# A nanobody against a Knr4/Smi1-like protein, edit by edit

Our starting design was a nanobody, modelled with its three binding loops against a Knr4/Smi1-like domain-containing protein from Phytohabitans flavus. Every structure here was computed, and every change in binding is a model's judgment of the interface, with nothing measured. Residues are numbered sequentially along each chain, without an antibody scheme.

The target: MSVLRPLWTEVTDWLSANAPGTLDDLRLPAGPARLREAEEEIGFSMPAELAEWWQLHDGTDTEASSLLPGYYMHGVSEMLNDWRIWRDVGLEVYLDQVQPEDSPEAGGPAYAFRPDFLPIGGDGAGNNIFVDCRPGARHACLMDYDHEAGALQPPLYASLADLLTQVSHAFRTGEPVRHRTPVVSEGRLSWDFA

The starting nanobody: QVQLQESGGGLVQAGGSLRLSCAASGTTSRLLDSGWYRQAPGKERELVAGIFGFGLTVYADSVKSRFTISRDNAKNTVYLQMNSLKPEDTAVYYCAAIISGRSPKLYWGQGTQVTVSS

In silico complex, binder last:
């Protein structure tokens, strides 16, 4: 039934013991009505795992805490903000430029932002980590969108569950996730480049 | 307050040239994707030129070959060089740019008048 809840319990137990400021920084879960509003705007139902993610927390208000190595954590409102901005840019680029065809499937290359990309974090430089809602075997994988180049890198994570698994492993071992290690400063979790 | 500021508008005879500039104030954050729009009296605002990732540029058909958009990243400034101006280019020109941050945000300038006399 719930894929993320056991992993989330591991993560929040660690935060409670080691980085309680980060636990406090997480916004309350998005309610079902908020998720329905978001789905009405984007025009499709988000993957069930992503809907679960928003029902565990709604991102943070601060840059000082993140569960996403290398990215700030978005809530639903930041997801919609970035989606609107980059969707509009992608439509303009697509209309005026000769491009190789985007992959029809999740996890493959795309040369402009697509409406089926759902941002869950940003890096402060115009780039996002996003849930890739294109169909296929890698549906709902986590990808990097570079605002200058598109989504040309392989998936960062196979899923939100894979992300939380790797984060929880890094908490136990100190081993890096994508070249970044967890650091706690003044009760808050961040990720330093290793 | 973060604001975009246009400059370089004015009155010019047909066949003349103008260079518009757009710079951000109140921030040191980078201008990302940027563009110039124009609105003539009684008409809808239209995209004139845009500059995107890797310096990709887009132009309205009515200005192709006459207008050039460019960006100076060191000055955080976007330019529109307008050559061979025609009376139908008369409009208020607006800069728009996405400025980086925790979540990117679209900003608009106040507009600068360009008037081309015949």
């Amino acid at each position: 039934m719930s894929v993320l809840r056991p992993l989330w319990t591991e993560v929040t137990d660690w935060l409670s013991a080691n980085a309680p400021g980060t636990l406090d920084d997480l916004r309350l879960p998005a309610g079902p009505a908020r998720l329905r509003e978001a789905e009405e705007e984007i025009g499709f139902s988000m993957p069930a795992e992503l809907a679960e993610w928003w029902q565990l927390h709604d991102g943070t208000d601060t840059e000082a805490s993140s569960l996403l190595p290398g990215y700030y954590m978005h809530g639903v409102s930041e997801m919609l903000n970035d989606w609107r901005i980059w969707r509009d840019v992608g439509l303009e680029v697509y209309l005026d430029q000769v491009q190789p065809e985007d992959s029809p499937e999740a996890g493959g290359p795309a040369y402009a932002f697509r409406p089926d990309f759902l941002p869950i974090g940003g890096d402060g430089a115009g780039n996002n980590i996003f849930v890739d809602c294109r169909p296929g075997a890698r549906h709902a994988c986590l990808m990097d969108y570079d605002h200058e180049a598109g989504a040309l890198q392989p998936p960062l994570y196979a899923s939100l569950a894979d992300l939380l698994t790797q984060v929880s492993h890094a908490f136990r071992t100190g081993e890096p996730v994508r070249h970044r290690t967890p650091v706690v400063s003044e009760g808050r979790l961040s990720w330093d480049f290793a | 307050q973060v604001q975009l500021q246009e400059s370089g508008g004015g009155l010019v005879q047909a066949g003349g040239s103008l260079r518009l500039s757009c710079a951000a104030s109140g921030t040191t954050s980078r201008l990302l994707d940027s563009g110039w729009y124009r609105q003539a009296p009684g008409k809808e605002r239209e995209l004139v030129a845009g500059i995107f990732g890797f310096g990709l540029t887009v132009y309205a058909d009515s200005v192709k070959s006459r207008f050039t958009i460019s960006r100076d990243n060191a000055k955080n400034t976007v330019y529109l060089q307008m050559n061979s101006l025609k009376p139908e280019d008369t409009a208020v020109y607006y800069c728009a740019a996405i400025i980086s941050g925790r979540s990117p945000k679209l900003y608009w300038g106040q507009g600068t008048q360009v008037t081309v006399s015949s």

In CDR1, Arg30 formed a salt bridge with target Glu148, and Leu32 lay against target Trp86 and His147. CDR2 set Phe52 on target Val89, Glu92 and Val93, and Phe54 on target Glu148 and Ala149. CDR3 ran from the target helix bearing Asp82, Ile85 and Trp86 to the loops around target Thr60 and Gly124.

## 1. F54D

Our first mutant, F54D, put a small acid in CDR2, where a ring had rested on target Glu148 and Ala149. Scored against the target, it showed a large loss in predicted affinity.

The model could not place it reliably, so there were no new contacts to read. Aspartate probably cost the ring's broad surface while bringing negative charge up to a glutamate.

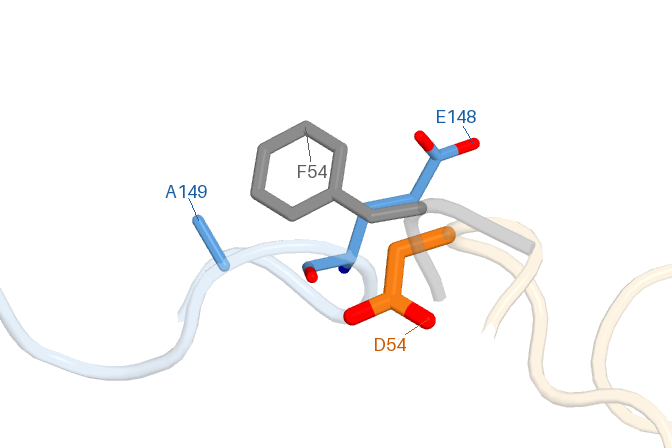
F54D overlaid on the earlier pose near Glu148 and Ala149, with the old side chain gray, the new one orange and target residues blue. Here and below, any dashes link polar atoms that lie close in one sampled model; the text goes by what most predictions agree on, which may be fewer bonds.

## 2. R102Y

The binder's Arg102, in CDR3, hydrogen-bonded to target Thr60 and the backbones of Thr60, Thr62 and Met73. It also touched target Glu63 and Tyr72, and sat near the like charge of Arg27. R102Y yielded a far looser binder in the prediction.

No dependable pose emerged. A rigid ring with one hydroxyl presumably could not replace arginine's several hydrogen-bond donors.

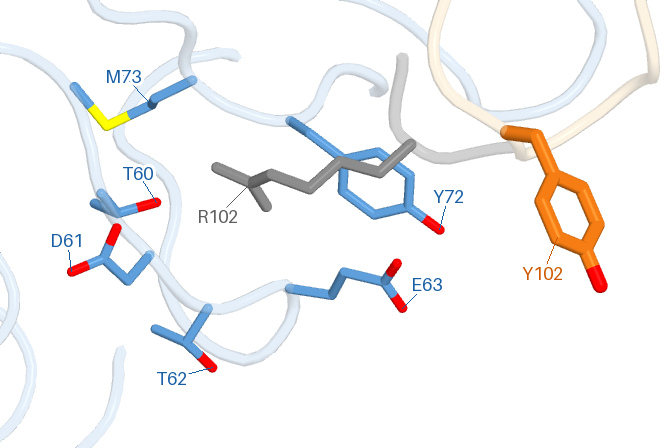
R102Y overlaid on the earlier pose, with target Thr60, Thr62, Glu63, Tyr72 and Met73.

## 3. K105W

Next came K105W, at a CDR3 lysine that only grazed target Ile85. The computed outcome for binding was essentially no change, and the running best stood.

The tryptophan lay against target Asn81. Elsewhere, CDR2 picked up contacts with target Tyr94, while those with Val89 from binder Asp33 and with Asp96 from binder Val58 disappeared. Gains and losses may have cancelled.

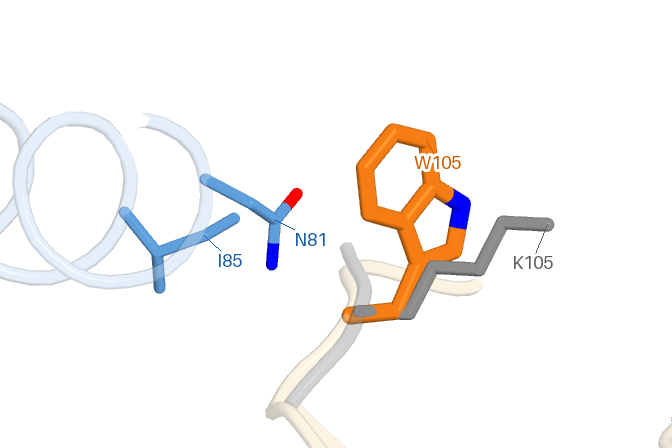
K105W beside target Asn81 and Ile85.

## 4. R102Q

R102Q offered a neutral, flexible amide in place of the arginine that bonded to the target's Thr60 loop and Met73. Per the model, binding moved sharply downward relative to the running best.

Again the placement was uncertain. Glutamine can donate hydrogen bonds, but it is shorter and uncharged. Taken with tyrosine, this suggested that arginine's reach and charge outweighed any repulsion from target Arg27.

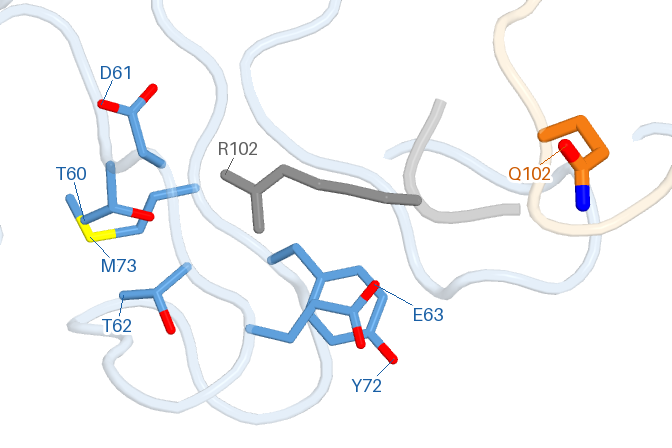
R102Q overlaid on the earlier pose, with target Thr60, Thr62, Glu63, Tyr72 and Met73.

## 5. G53F

Binder Gly53, in CDR2, just brushed target His147 and Glu148. With G53F, predicted binding suffered badly.

The model settled on no trustworthy complex. There may have been no room for a ring, or the loop may have needed a backbone shape that glycine adopts most easily.

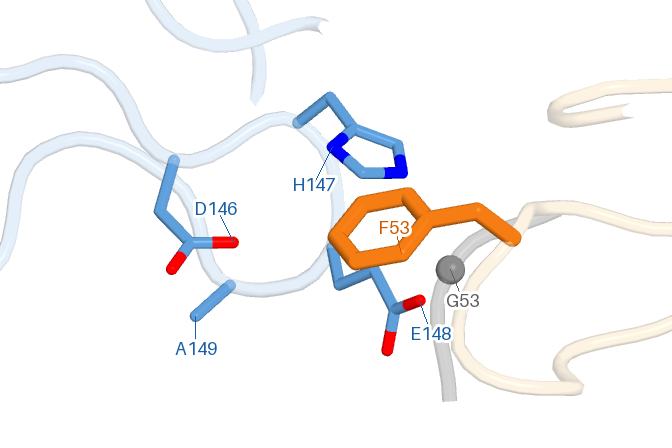
G53F overlaid on the earlier pose, near target His147 and Glu148.

## 6. S103Y

Ser103, in CDR3, hydrogen-bonded to target Asp82. Carrying S103Y, the binder was expected to bind less readily.

The tyrosine touched target Glu78, but the Asp82 bond was gone, as was the bond from neighbouring Arg102 to the target's Met73 backbone. The bulky ring probably nudged that arginine out of place.

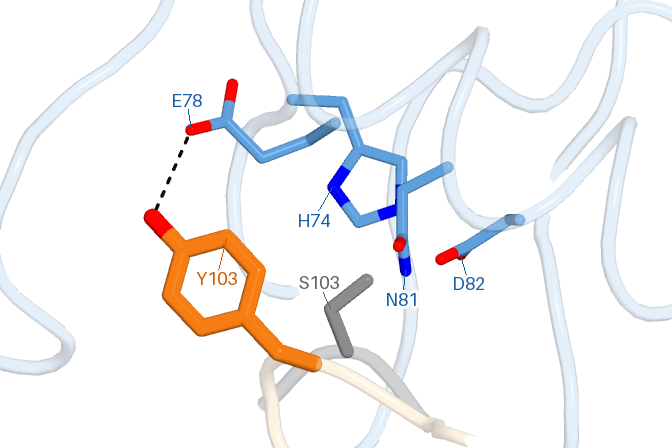
S103Y among target His74, Glu78, Asn81 and Asp82.

## 7. V58K and Y59R

This mutant made two CDR2 edits, V58K and Y59R. The valine had leaned on target Asp96, which the tyrosine scarcely reached. Scored together, they gave about the same predicted affinity, and neither was kept.

Lys58 formed salt bridges with target Glu92 and Asp96 and bonded to the Glu92 backbone, while Arg59 found no lasting partner. Exposed salt bridges often barely repay the water they displace, although the paired edits left that explanation untested.

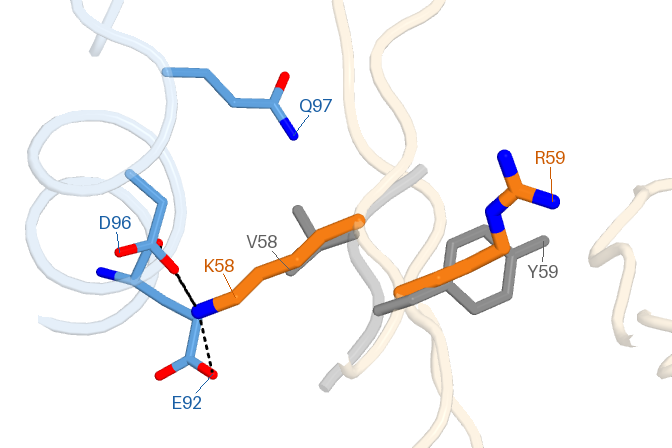
V58K and Y59R, with target Glu92, Asp96 and Gln97.

## 8. S103T

S103T added a methyl group to the serine that bonded to target Asp82. This edit yielded a tighter binder in the model, and the mutant became the running best.

Threonine nestled against target Glu78 and Asp82, though the hydrogen bond lapsed and binder Val58 left target Asp96. A compact, branched residue apparently filled this space without the disturbance that tyrosine caused.

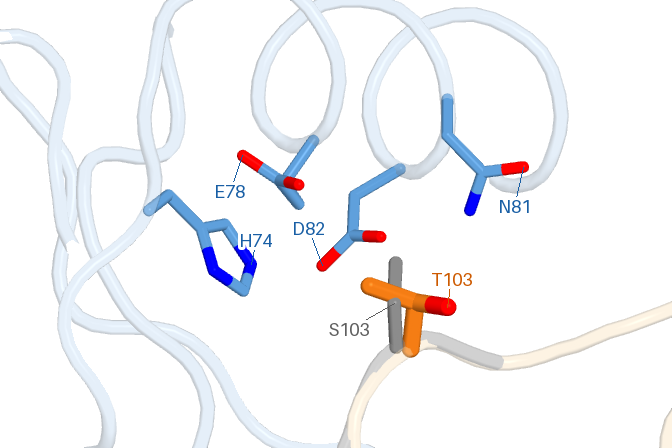
S103T among target His74, Glu78, Asn81 and Asp82.

## 9. R30K and P104L

Two edits came together here, R30K in CDR1 and P104L in CDR3. By now Arg30 made only glancing contact with target Glu148. Pro104 sat on target Asp82, Ile85 and Trp86, with a backbone bond to Asn81. The predicted outcome was an improvement, and both edits were carried forward.

Lys30 had no regular partner. Leu104 kept proline's contacts and added a backbone bond to target Asp82, plausibly because leucine has the amide hydrogen that proline lacks. Binder Arg71, in the framework, now paired with target Glu148, Asp33 bonded to target Tyr94, and Leu32 reached target Gly126. Binder Leu32 and Ile98 both left Trp86. With so much rearranged, neither edit could claim the gain alone.

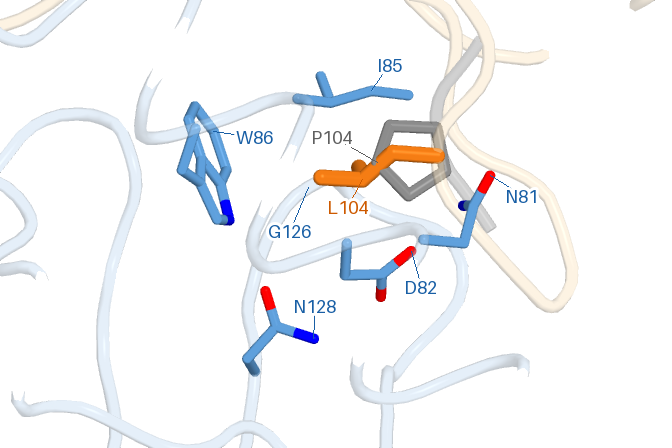
P104L with target Asn81, Asp82, Ile85 and Trp86.

## 10. I98R

Ile98, in CDR3, rested on target Ile85 and Val89. After I98R, modelled binding fell steeply below the running best.

No convincing pose was found. The likely trouble was a long, charged side chain forced onto a greasy patch of helix.

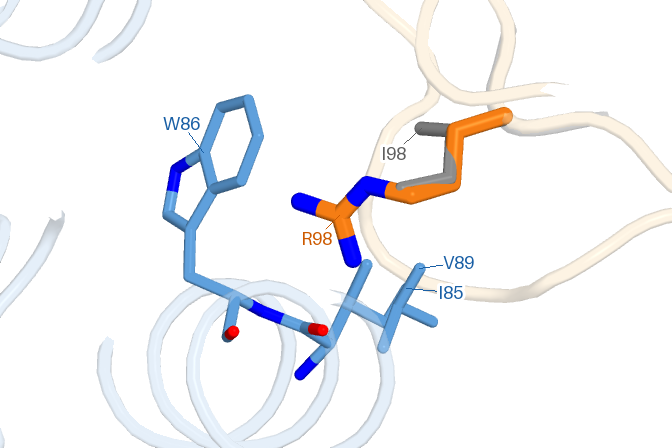
I98R overlaid on the earlier pose, with target Ile85, Trp86 and Val89.

## 11. T103D

In the running best, Thr103 lay against target Glu78. With T103D, computed binding suffered heavily.

The aspartate held no stable contact, and the pose shifted. Binder Leu32, Gly53 and Phe54 lost target Gly126, Tyr94 and Tyr111, respectively. Repulsion from target Glu78 and Asp82 was the probable cause.

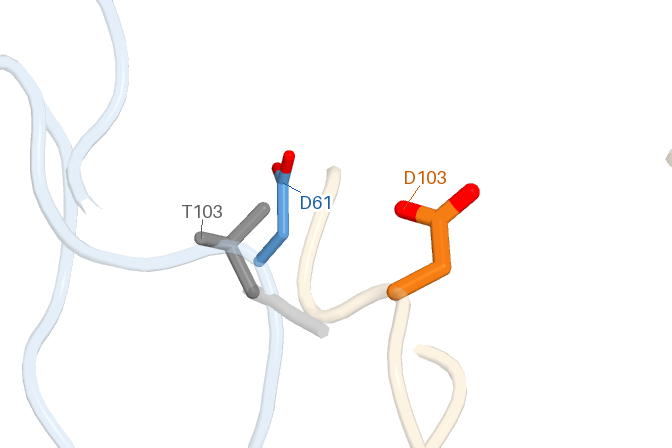
T103D and target Asp61, with the earlier binder overlaid on the new pose.

## 12. L32F

L32F enlarged the CDR1 leucine that touched target Gly126 and His147. The binder was now predicted to engage the target less readily.

Phenylalanine kept both contacts and added target Ala125. However, binder Arg71 lost its salt bridge to Glu148, and Arg102 its bond to the Met73 backbone. The larger ring may have wedged those partners apart.

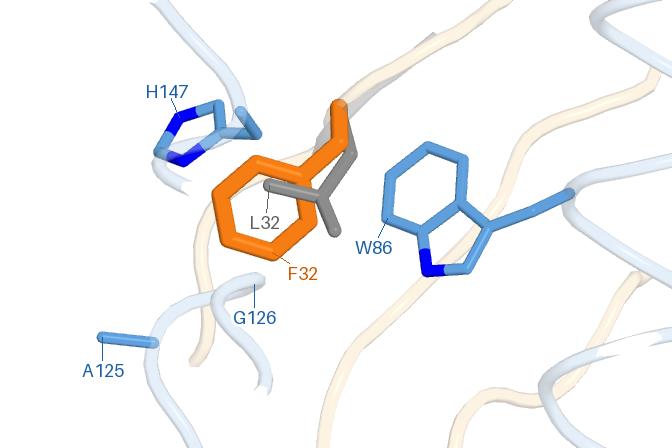
L32F among target Trp86, Ala125, Gly126 and His147.

## 13. G53P and V58A

This mutant combined G53P and V58A in CDR2. The glycine's backbone had bonded to target Tyr94, and the valine had touched target Val93 and Gln97. Against the target, the pair scored a loss in predicted affinity.

Pro53 pressed on target His147 and Glu148 instead, while Ala58 hardly reached the valine's partners. The links from binder Asp33 to Tyr94 and Arg71 to Glu148 also went. A stiffened loop, thinner packing or both could have been responsible.

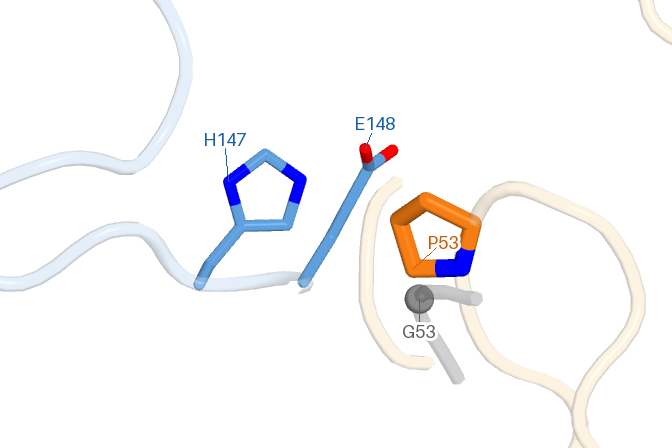
G53P near target His147 and Glu148, with the earlier binder overlaid on the new pose.

## 14. S100K

Ser100, in CDR3, lay against target Gly124 and Ala125 and bonded to the Gly126 backbone. S100K yielded what the model judged a much looser binder.

Lysine still touched Gly124 and Ala125, but without the hydrogen bond. Binder Tyr37, Leu47 and Val58 gained contacts along target Val89 to Tyr94, while Asp33, Phe52 and Gly53 lost theirs in that stretch. The long side chain seemed to have tilted the nanobody.

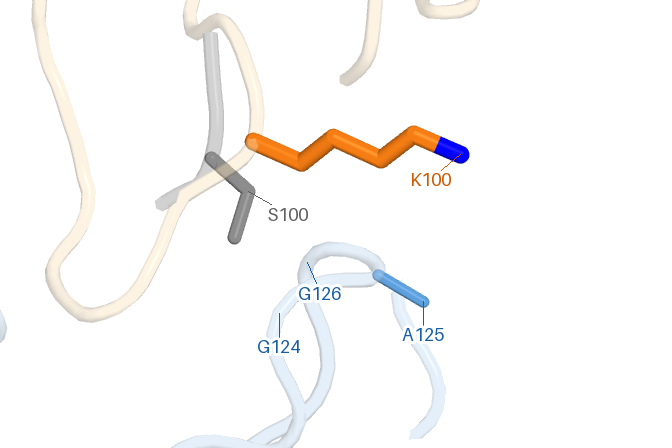
S100K beside target Gly124, Ala125 and Gly126.

## 15. S100A

S100A removed the hydroxyl from that same serine, which faced target Gly124 and Ala125 and bonded to Gly126. The computed outcome was an improvement, making this the running best.

Alanine kept the packing on Gly124 and Ala125. Since it too gave up the hydrogen bond, lysine's problem was more likely its size or charge. The contacts alone did not explain why alanine surpassed serine.

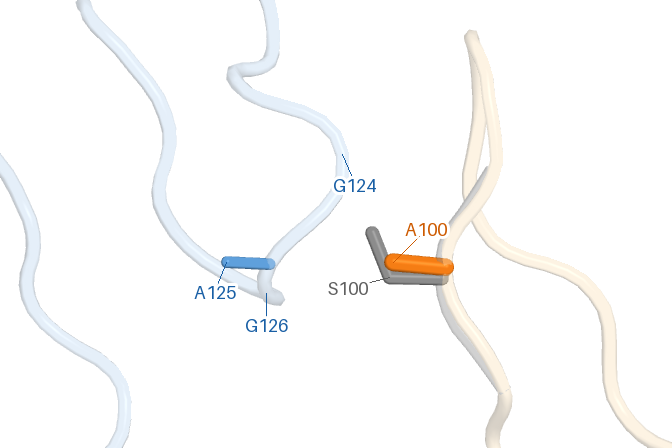
S100A beside target Gly124, Ala125 and Gly126.

## What this target wants

That mutant was the best overall. It carried R30K, S100A, S103T and P104L, had a confidently modelled interface, and was predicted to bind far better than the start.

Its sequence: QVQLQESGGGLVQAGGSLRLSCAASGTTSKLLDSGWYRQAPGKERELVAGIFGFGLTVYADSVKSRFTISRDNAKNTVYLQMNSLKPEDTAVYYCAAIIAGRTLKLYWGQGTQVTVSS

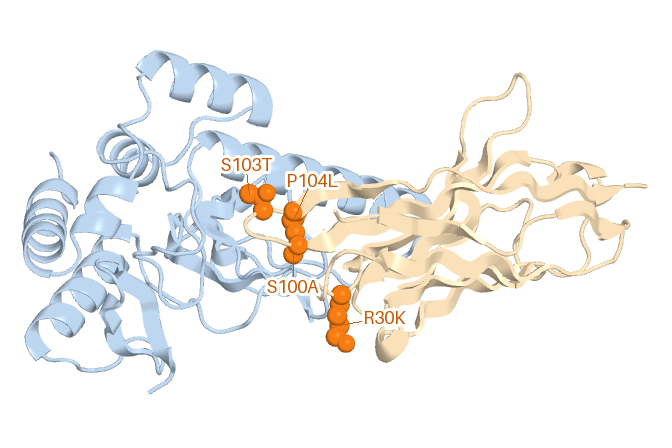
The whole final complex, with the target pale blue, the binder pale orange and the side chains that differ from the start as orange spheres.

The predictions favored an interface centred on CDR3. Binder position 102 wanted arginine, which ended up bonded to the target's Thr60 backbone and paired with Glu78. Position 103 preferred compact, neutral threonine, and position 100 a small alanine against the target's Gly124 loop. Hydrophobic Ile98 and Leu104 covered the helix around target Ile85, though leucine was only tested alongside R30K.

Beyond CDR3, the model favored Phe54 against target Tyr111 and Glu148 to Gly150, with glycine at 53 and leucine at 32. Binder Phe52 on target Val89 and Val93, and Arg71 opposite Glu148, completed the picture but were never varied.

The things to avoid, by these predictions, were acids at 54 and 103, long basic side chains at 98 and 100, and aromatic rings at 32, 53, 102 and 103. Extra contacts around 58 and 105 brought no predicted gain.